Scientist: The target is archaemetzincin from unclassified Theionarchaea: MDLIGIIPTGKVWGLILTDIILDVKEEFRKAGKDVSLDILTERPYPIPRLAFDVNLGKYRVEGFLLKGLDIKTEVERIYKISIDKVLILTDVDICDPPNMNGIGYADMTHLFAIVSMYKLQKGASKAVLKERMVKESLHELGHTYGLDHCSKNNCPMSESHSVLEVDQKSSEFCPRCIAELSESGYGEYWGV

The starting nanobody, numbered sequentially along its chain, is: EVQLVESGGGLVQPGGSLRLSCAASGFTFSNGIASWVRQAPGKGLEWVSYIFGFTGNTNYADSVKGRFTISRDNSKNTLYLQMNSLRAEDTASYYCARLISDDGLYLVWGQGTLVTVSS

A model of the two together, with the target as the first chain:
Amino acid sequence: MDLIGIIPTGKVWGLILTDIILDVKEEFRKAGKDVSLDILTERPYPIPRLAFDVNLGKYRVEGFLLKGLDIKTEVERIYKISIDKVLILTDVDICDPPNMNGIGYADMTHLFAIVSMYKLQKGASKAVLKERMVKESLHELGHTYGLDHCSKNNCPMSESHSVLEVDQKSSEFCPRCIAELSESGYGEYWGV
Amino acid sequence: EVQLVESGGGLVQPGGSLRLSCAASGFTFSNGIASWVRQAPGKGLEWVSYIFGFTGNTNYADSVKGRFTISRDNSKNTLYLQMNSLRAEDTASYYCARLISDDGLYLVWGQGTLVTVSS
């Protein structure tokens, strides 16, 4: 069973974290993947000030990745915990030029996912914001498991360029993504 | 400033029980990860158990699983280790430890409390 370590940053804190943990776990469980999600910090970690790009007015994802790696490494060393994935949650606008999508990011090493509520929280009730955060967390974590974008709009792996597109997609993985998750979870579900 | 103080150690016969306490000041156990580690005479540090503050999920070293229970009391800001069915090999100094993730990463330890399991 994989451990997904959550690092909330900025002002991301409170009952929304409990809701995200429960719903993301349940959607992976429905897809046949048993995961654990836990918070790695005692409070939201400070926004990395050096990541701010004054010309873009946004925070570069690299700054979050560096702090995420530091926290992952020290938690593993001190507590003898094995952390398989890291999900970083933030309330500031992010970028990874030339990709200026400020909603989410997944790194090439398949270890880190980032989701920003900056755009997702606009005009949102607590329930709507939670739904948006769950969908995008599943999307970016799906990338860390090797999933590509899905052409179907009934899957969190559907590509979303706007908050409206996030609202239109499903939080349930489609059958193709479910099959691929079983393959990426080598040795987990195989009955080994 | 974060401070951790362990207590509850002592001499106990094999098969006996003890409850260790770790009182925290400066921060709370309820949000972060906390652990018990031990050091037997002449040996290195051995991880015993951890608890995730937010979810309350726990894990144990195989050597203590089923005999030891980690818990916390948020109203007293105190971490506990209930040790049952004690054995001679459980003789050690027991420490509570916590990684503080404020504007930096640093490890805080208590002074330790000695547990001696002997006939």
């Amino acid at each position: 069973m994989d451990l997904i370590g959550i690092i909330p940053t900025g002002k991301v804190w409170g009952l929304i974290l409990t809701d995200i943990i429960l719903d993301v776990k349940e959607e992976f469980r429905k897809a046949g993947k048993d995961v654990s999600l836990d918070i790695l910090t005692e409070r939201p970690y400070p926004i990395p000030r050096l990541a701010f790009d004054v010309n873009l007015g946004k925070y570069r994802v690299e700054g979050f990745l560096l702090k995420g790696l530091d926290i992952k490494t020290e938690v593993e060393r001190i507590y003898k915990i094995s952390i398989d994935k890291v999900l970083i949650l933030t309330d500031v606008d992010i970028c990874d030029p030339p990709n200026m999508n400020g909603i989410g990011y997944a790194d090439m090493t398949h270890l880190f996912a980032i989701v920003s509520m900056y755009k997702l929280q606009k005009g949102a009730s607590k329930a709507v914001l939670k739904e948006r955060m769950v969908k995008e967390s599943l999307h970016e974590l799906g990338h860390t498991y090797g999933l590509d974008h899905c052409s179907k709009n009934n899957c969190p792996m559907s590509e979303s360029h706007s908050v409206l597109e996030v609202d239109q997609k499903s939080s349930e993985f489609c059958p193709r993504c479910i099959a691929e998750l079983s393959e990426s979870g080598y040795g987990e579900y195989w009955g080994v | 400033e974060v401070q951790l103080v362990e207590s509850g150690g002592g001499l106990v016969q094999p098969g006996g029980s003890l409850r260790l306490s770790c009182a925290a000041s400066g921060f709370t156990f309820s949000n972060g990860i906390a652990s018990w580690v031990r050091q037997a005479p002449g040996k290195g540090l051995e991880w015993v158990s951890y608890i995730f503050g937010f979810t309350g999920n726990t894990n144990y070293a195989d050597s203590v699983k089923g005999r030891f229970t980690i818990s916390r009391d948020n109203s007293k800001n105190t971490l506990y280790l209930q040790m049952n069915s004690l054995r001679a090999e459980d003789t050690a100094s027991y420490y509570c430890a916590r990684l503080i993730s404020d504007d930096g990463l640093y490890l805080v330890w208590g002074q330790g409390t000695l547990v001696t399991v002997s006939s």

Every structure and outcome here comes from a prediction, with nothing measured in an assay.

How does F52Y/L105W, in the binder's CDR2 and CDR3, fare?

Colleague: It ranks far lower than its parent, the starting design. There, binder Phe52 lies against target Leu3, Asp38 and Ile81, and binder Leu105 against target Asp70, Ile71 and Glu74. Both replacements add bulk, but the variant has no reliable pose to show which is responsible.

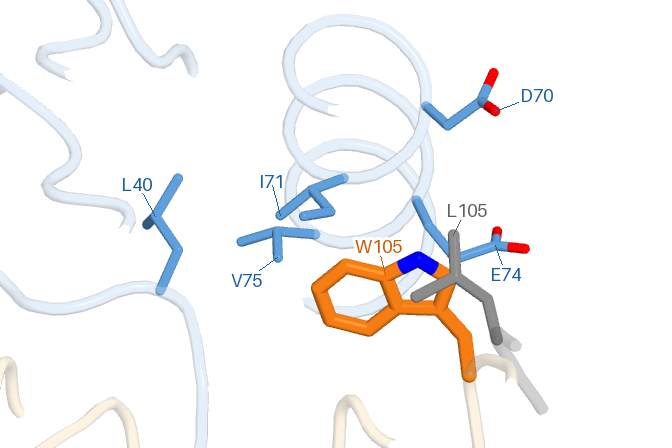
L105W near target Asp70, Ile71 and Glu74, with the old side chain gray, the new one orange and target residues blue. Dashes in these pictures mark polar contacts in a single prediction; some don't hold up in repeat predictions, and the text doesn't count them.

Scientist: What about S35R/F54I?

Colleague: This pair scores far below the parent, and its placement is uncertain. Binder Ser35 in CDR1 originally touches target Tyr79, while CDR2's Phe54 sits among target Trp13, Leu17, Thr18, Ile21 and Ile39. Arginine may crowd the first site, or isoleucine underfill the second.

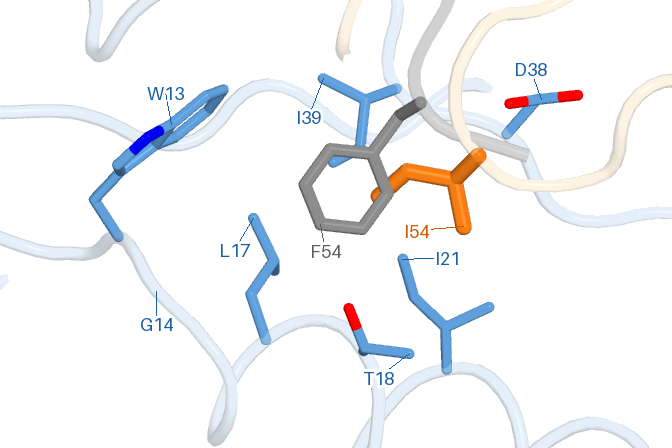
F54I with target Trp13, Leu17, Ile21 and Ile39.

Scientist: And F52Y/G104S?

Colleague: It ranks far worse, with no dependable pose. In the parent, CDR3's Gly104 only grazes target Tyr45. Both variants containing F52Y fare badly, so a hydroxyl may not suit target Leu3 and Ile81, though neither isolates that replacement.

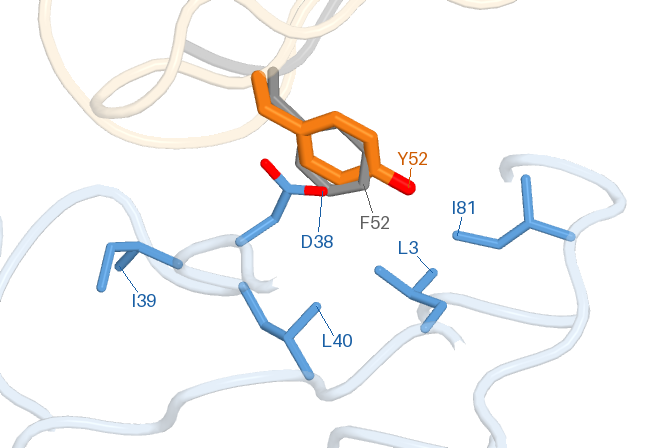
F52Y beside target Leu3, Asp38 and Ile81.

Scientist: What does S35N do alone?

Colleague: It is predicted to weaken binding greatly. The new contacts cannot be modelled reliably, but the space against target Tyr79 may accept serine and be too tight for asparagine.

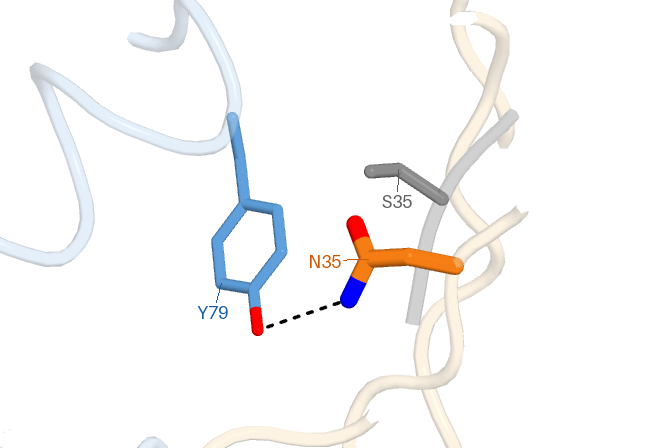
S35N next to target Tyr79.

Scientist: How about F52N?

Colleague: That ranks far lower, leaving the binder without a convincing placement. A small polar amide probably cannot replace the ring's hydrophobic contact with target Leu3 and Ile81.

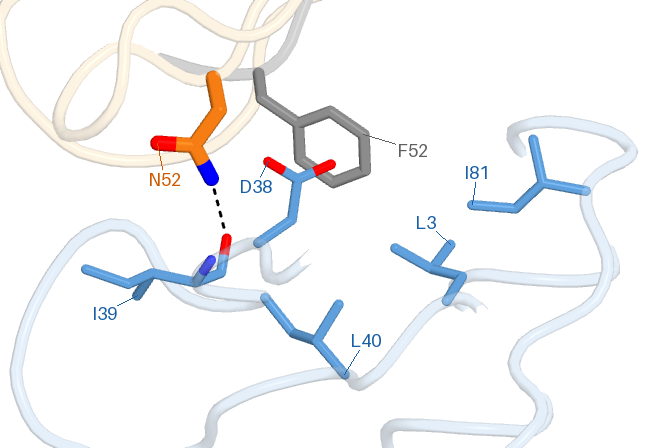
F52N with target Leu3, Asp38 and Ile81.

Scientist: What happens with S101I in CDR3?

Colleague: It ranks higher and becomes the parent. The serine touches target Thr41 and Tyr45 and hydrogen-bonds to Glu42. Isoleucine gives up that bonding, keeps the other two neighbours and reaches target Ile71. Hydrophobic packing seems more valuable here than the polar interactions.

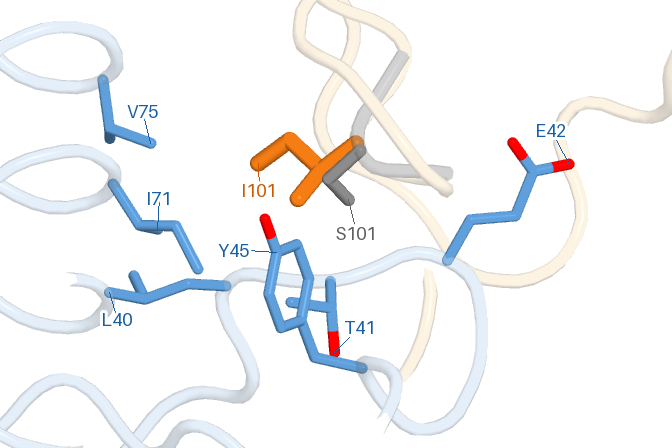
S101I among target Thr41, Glu42, Tyr45 and Ile71.

Scientist: How does A34V/I100S compare?

Colleague: It scores below the new parent. Binder Ala34 in CDR1 brushes target Tyr79, whereas valine makes no consistent contact, and either residue at CDR3 position 100 hardly reaches target Glu42. The effect may be indirect: binder Leu99 loses target Val75, binder Ile101 trades target Ile71 for Arg43, and binder Asp102 approaches the like charge of target Glu42.

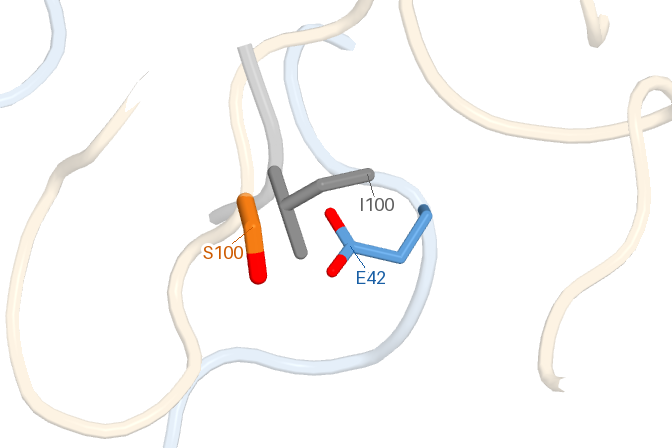
I100S near target Glu42.

Scientist: And Y50D/L107F?

Colleague: The pair is predicted to destabilize the complex. In CDR2, Tyr50 rests on target Ile81, while aspartate meets target Tyr79 instead. Either side chain at CDR3 position 107 touches target Ile78. Exchanging a ring for a charge beside hydrophobic residues may be the cost, but the replacements are not separated.

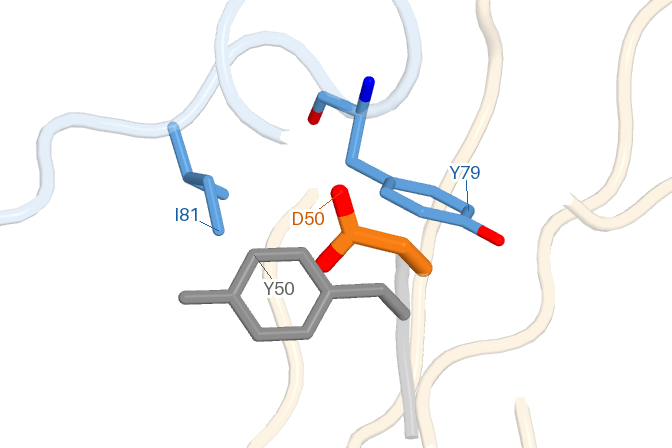
Y50D with target Tyr79 and Ile81.

Scientist: What comes of L105F/L107E?

Colleague: It ranks better, and both replacements carry forward. Binder Phe105 covers target Asp70 as well as Ile71 and Glu74, the two that leucine touches in this parent. Binder Glu107 stays against target Ile78 and adds a salt bridge to Arg77. Broader packing and charge pairing along this helix could both contribute.

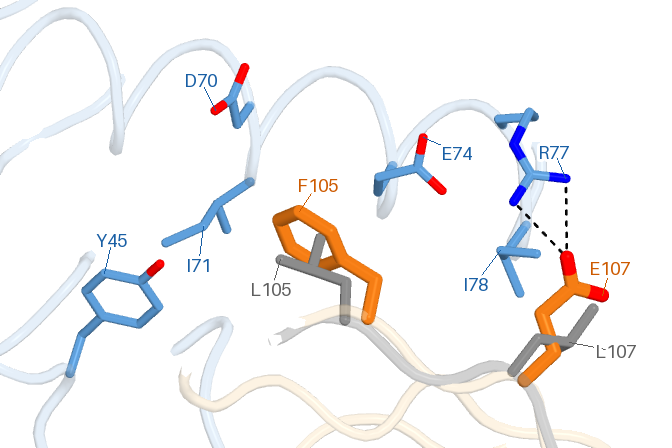
L105F/L107E against target Asp70, Ile71, Glu74, Arg77 and Ile78.

Scientist: What about G32R in CDR1?

Colleague: It scores far below the parent. Glycine only skims target Thr41 and Glu42. Arginine presses against that glutamate, but binder Asn31 loses target Trp13 and Glu42, and binder Ile33 loses target Leu40. The long side chain probably displaces the loop despite its complementary charge.

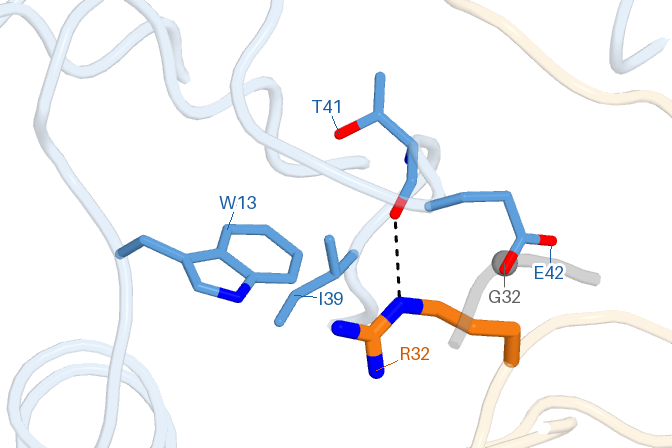
G32R near target Trp13, Thr41 and Glu42.

Scientist: How does A34M/Y106R do?

Colleague: This variant is predicted to strengthen binding and becomes the parent. Binder Met34, like alanine, scarcely touches target Tyr79, and CDR3 position 106 has no lasting target contact before or after. Framework Trp47 gains a hydrogen bond to the backbone of target Tyr79, while binder Ile33 and Asn57 lose some packing. These contacts do not clearly explain the gain.

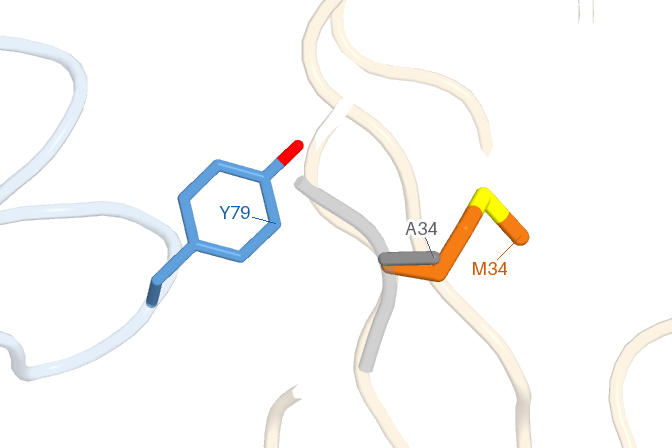
A34M beside target Tyr79.

Scientist: And F52L?

Colleague: It ranks far worse. Leucine keeps target Asp38 but loses Leu3 and Ile81. Although CDR2 gains hydrogen bonds, binder Asn31 and Phe54 both lose target Trp13. Hydrophobicity alone seems insufficient without phenylalanine's shape and reach.

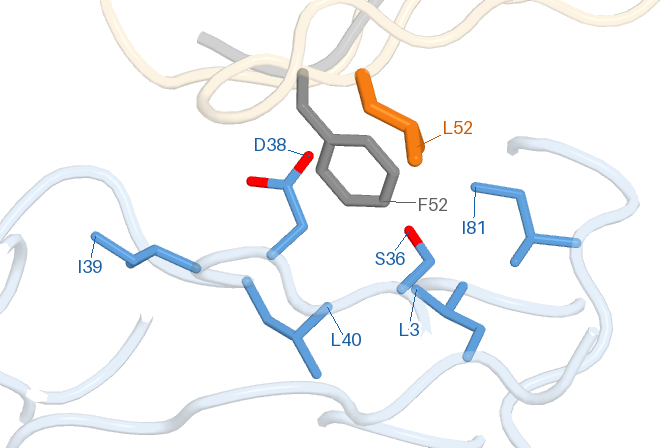
F52L with target Leu3, Asp38 and Ile81.

Scientist: What does F54I/N57R give?

Colleague: A large predicted weakening of binding. Binder Phe54 contacts target Trp13, Leu17, Ile21 and Ile39, and isoleucine retains only the last. Nearby in CDR2, Arg57 replaces asparagine's hydrogen bond to target Asp38 with a salt bridge and also bonds to target Ser36. These additions may fail to offset the lost aromatic packing, though arginine could carry its own cost.

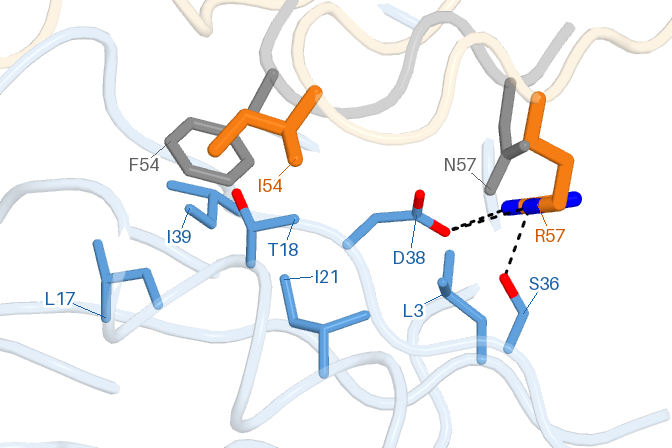
F54I/N57R with target Leu17, Ile21, Ser36, Asp38 and Ile39.

Scientist: Where does T55M/E107Y rank?

Colleague: Far below the parent. Binder Thr55 in CDR2 hydrogen-bonds to target Asp38; methionine makes a backbone bond instead and extends to target Leu22 and Lys25. Binder Tyr107 keeps target Ile78 but lacks the bridge to Arg77, and binder Phe54 loses target Trp13 and Leu17. Any of these changes could matter.

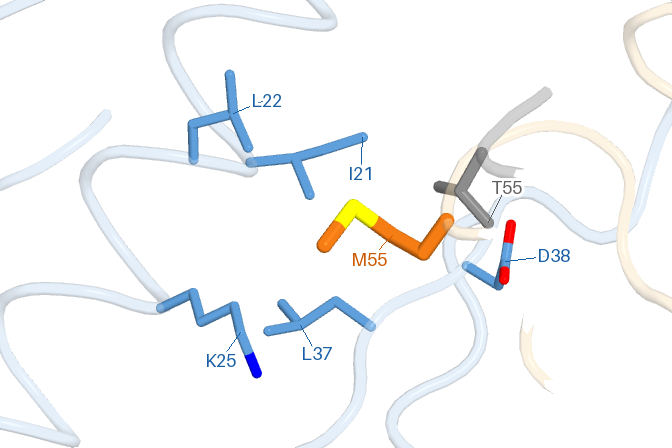
T55M near target Leu22, Lys25 and Asp38.

Scientist: What about D103E in CDR3?

Colleague: It ranks about level, so the parent stays. Either acid only brushes target Tyr45, which probably makes the extra length unimportant.

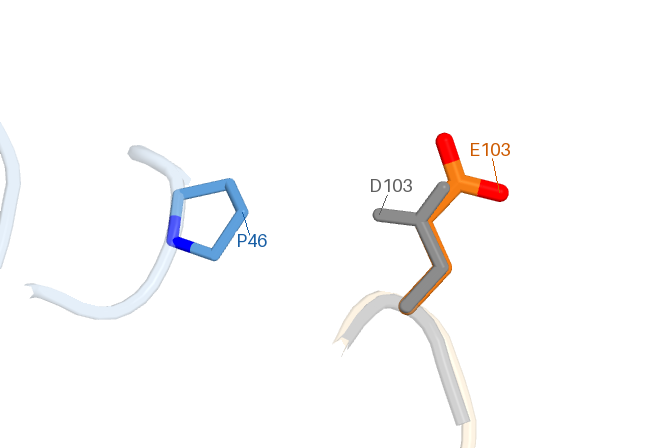
D103E near target Pro46.

Scientist: And S35T?

Colleague: The ranking is essentially unchanged, and serine is kept. Both side chains touch target Tyr79, though binder Glu107 now lies near the like charge of target Glu74. Compared with S35N, this suggests that a small hydroxyl-bearing residue fits the site.

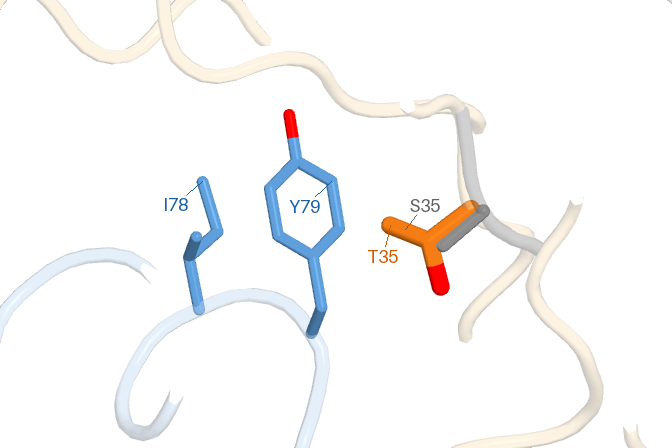
S35T beside target Ile78 and Tyr79.

Scientist: How does D102E/F105V fare?

Colleague: It is predicted to destabilize the complex greatly. Binder Val105 keeps target Glu74 but lacks the ring's contacts with Asp70 and Ile71. Binder Asp102 hardly touches target Arg43 and Tyr45; glutamate gains a backbone hydrogen bond with that tyrosine but approaches target Glu42. Lost packing and charge repulsion are both plausible causes.

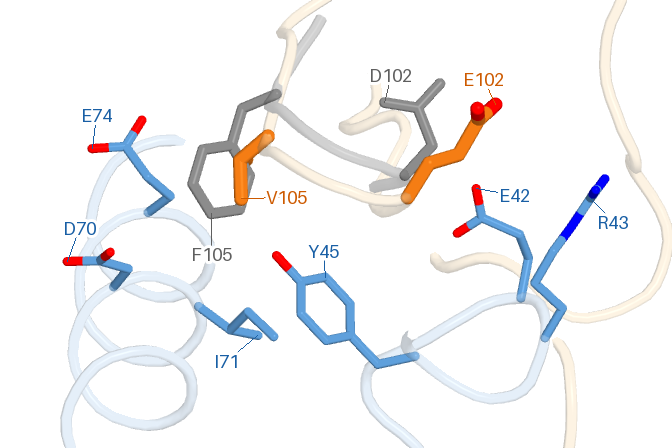
D102E/F105V with target Glu42, Tyr45, Asp70, Ile71 and Glu74.

Scientist: Which design ranks best overall?

Colleague: The one carrying A34M/S101I/L105F/Y106R/L107E, which scores far above the start and has a confidently predicted interface: EVQLVESGGGLVQPGGSLRLSCAASGFTFSNGIMSWVRQAPGKGLEWVSYIFGFTGNTNYADSVKGRFTISRDNSKNTLYLQMNSLRAEDTASYYCARLIIDDGFREVWGQGTLVTVSS

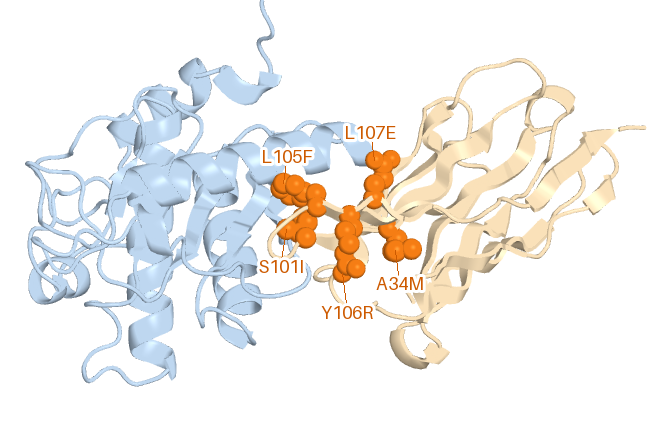
The final complex, with the target pale blue, the binder pale orange and side chains that differ from the start as orange spheres.

Scientist: So what does this target want from a binder?

Colleague: The predictions favor hydrophobic packing supported by polar contacts. In CDR2, that means Phe52 against target Leu3 and Ile81, Tyr50 also against target Ile81, and Phe54 among target Trp13, Leu17, Ile21 and Ile39. Binder Thr55 and Asn57 supply hydrogen bonds to target Asp38. Around target Tyr79, binder Ile33 and Leu99 provide packing and backbone hydrogen bonds, with serine or threonine at binder position 35.

In CDR3, they favor hydrophobic Ile101 reaching target Ile71, together with aromatic Phe105 on the same helix and acidic Glu107 facing target Arg77. Binder Met34 and Arg106 are favored as a pair, for unclear reasons.

They disfavor tyrosine, asparagine or leucine at binder position 52, arginine at 32, and longer side chains at 35. With less certainty, because the evidence comes from paired replacements, they also disfavor removing the binder's rings at 50, 54 or 105, or bringing an acid close to target Glu42.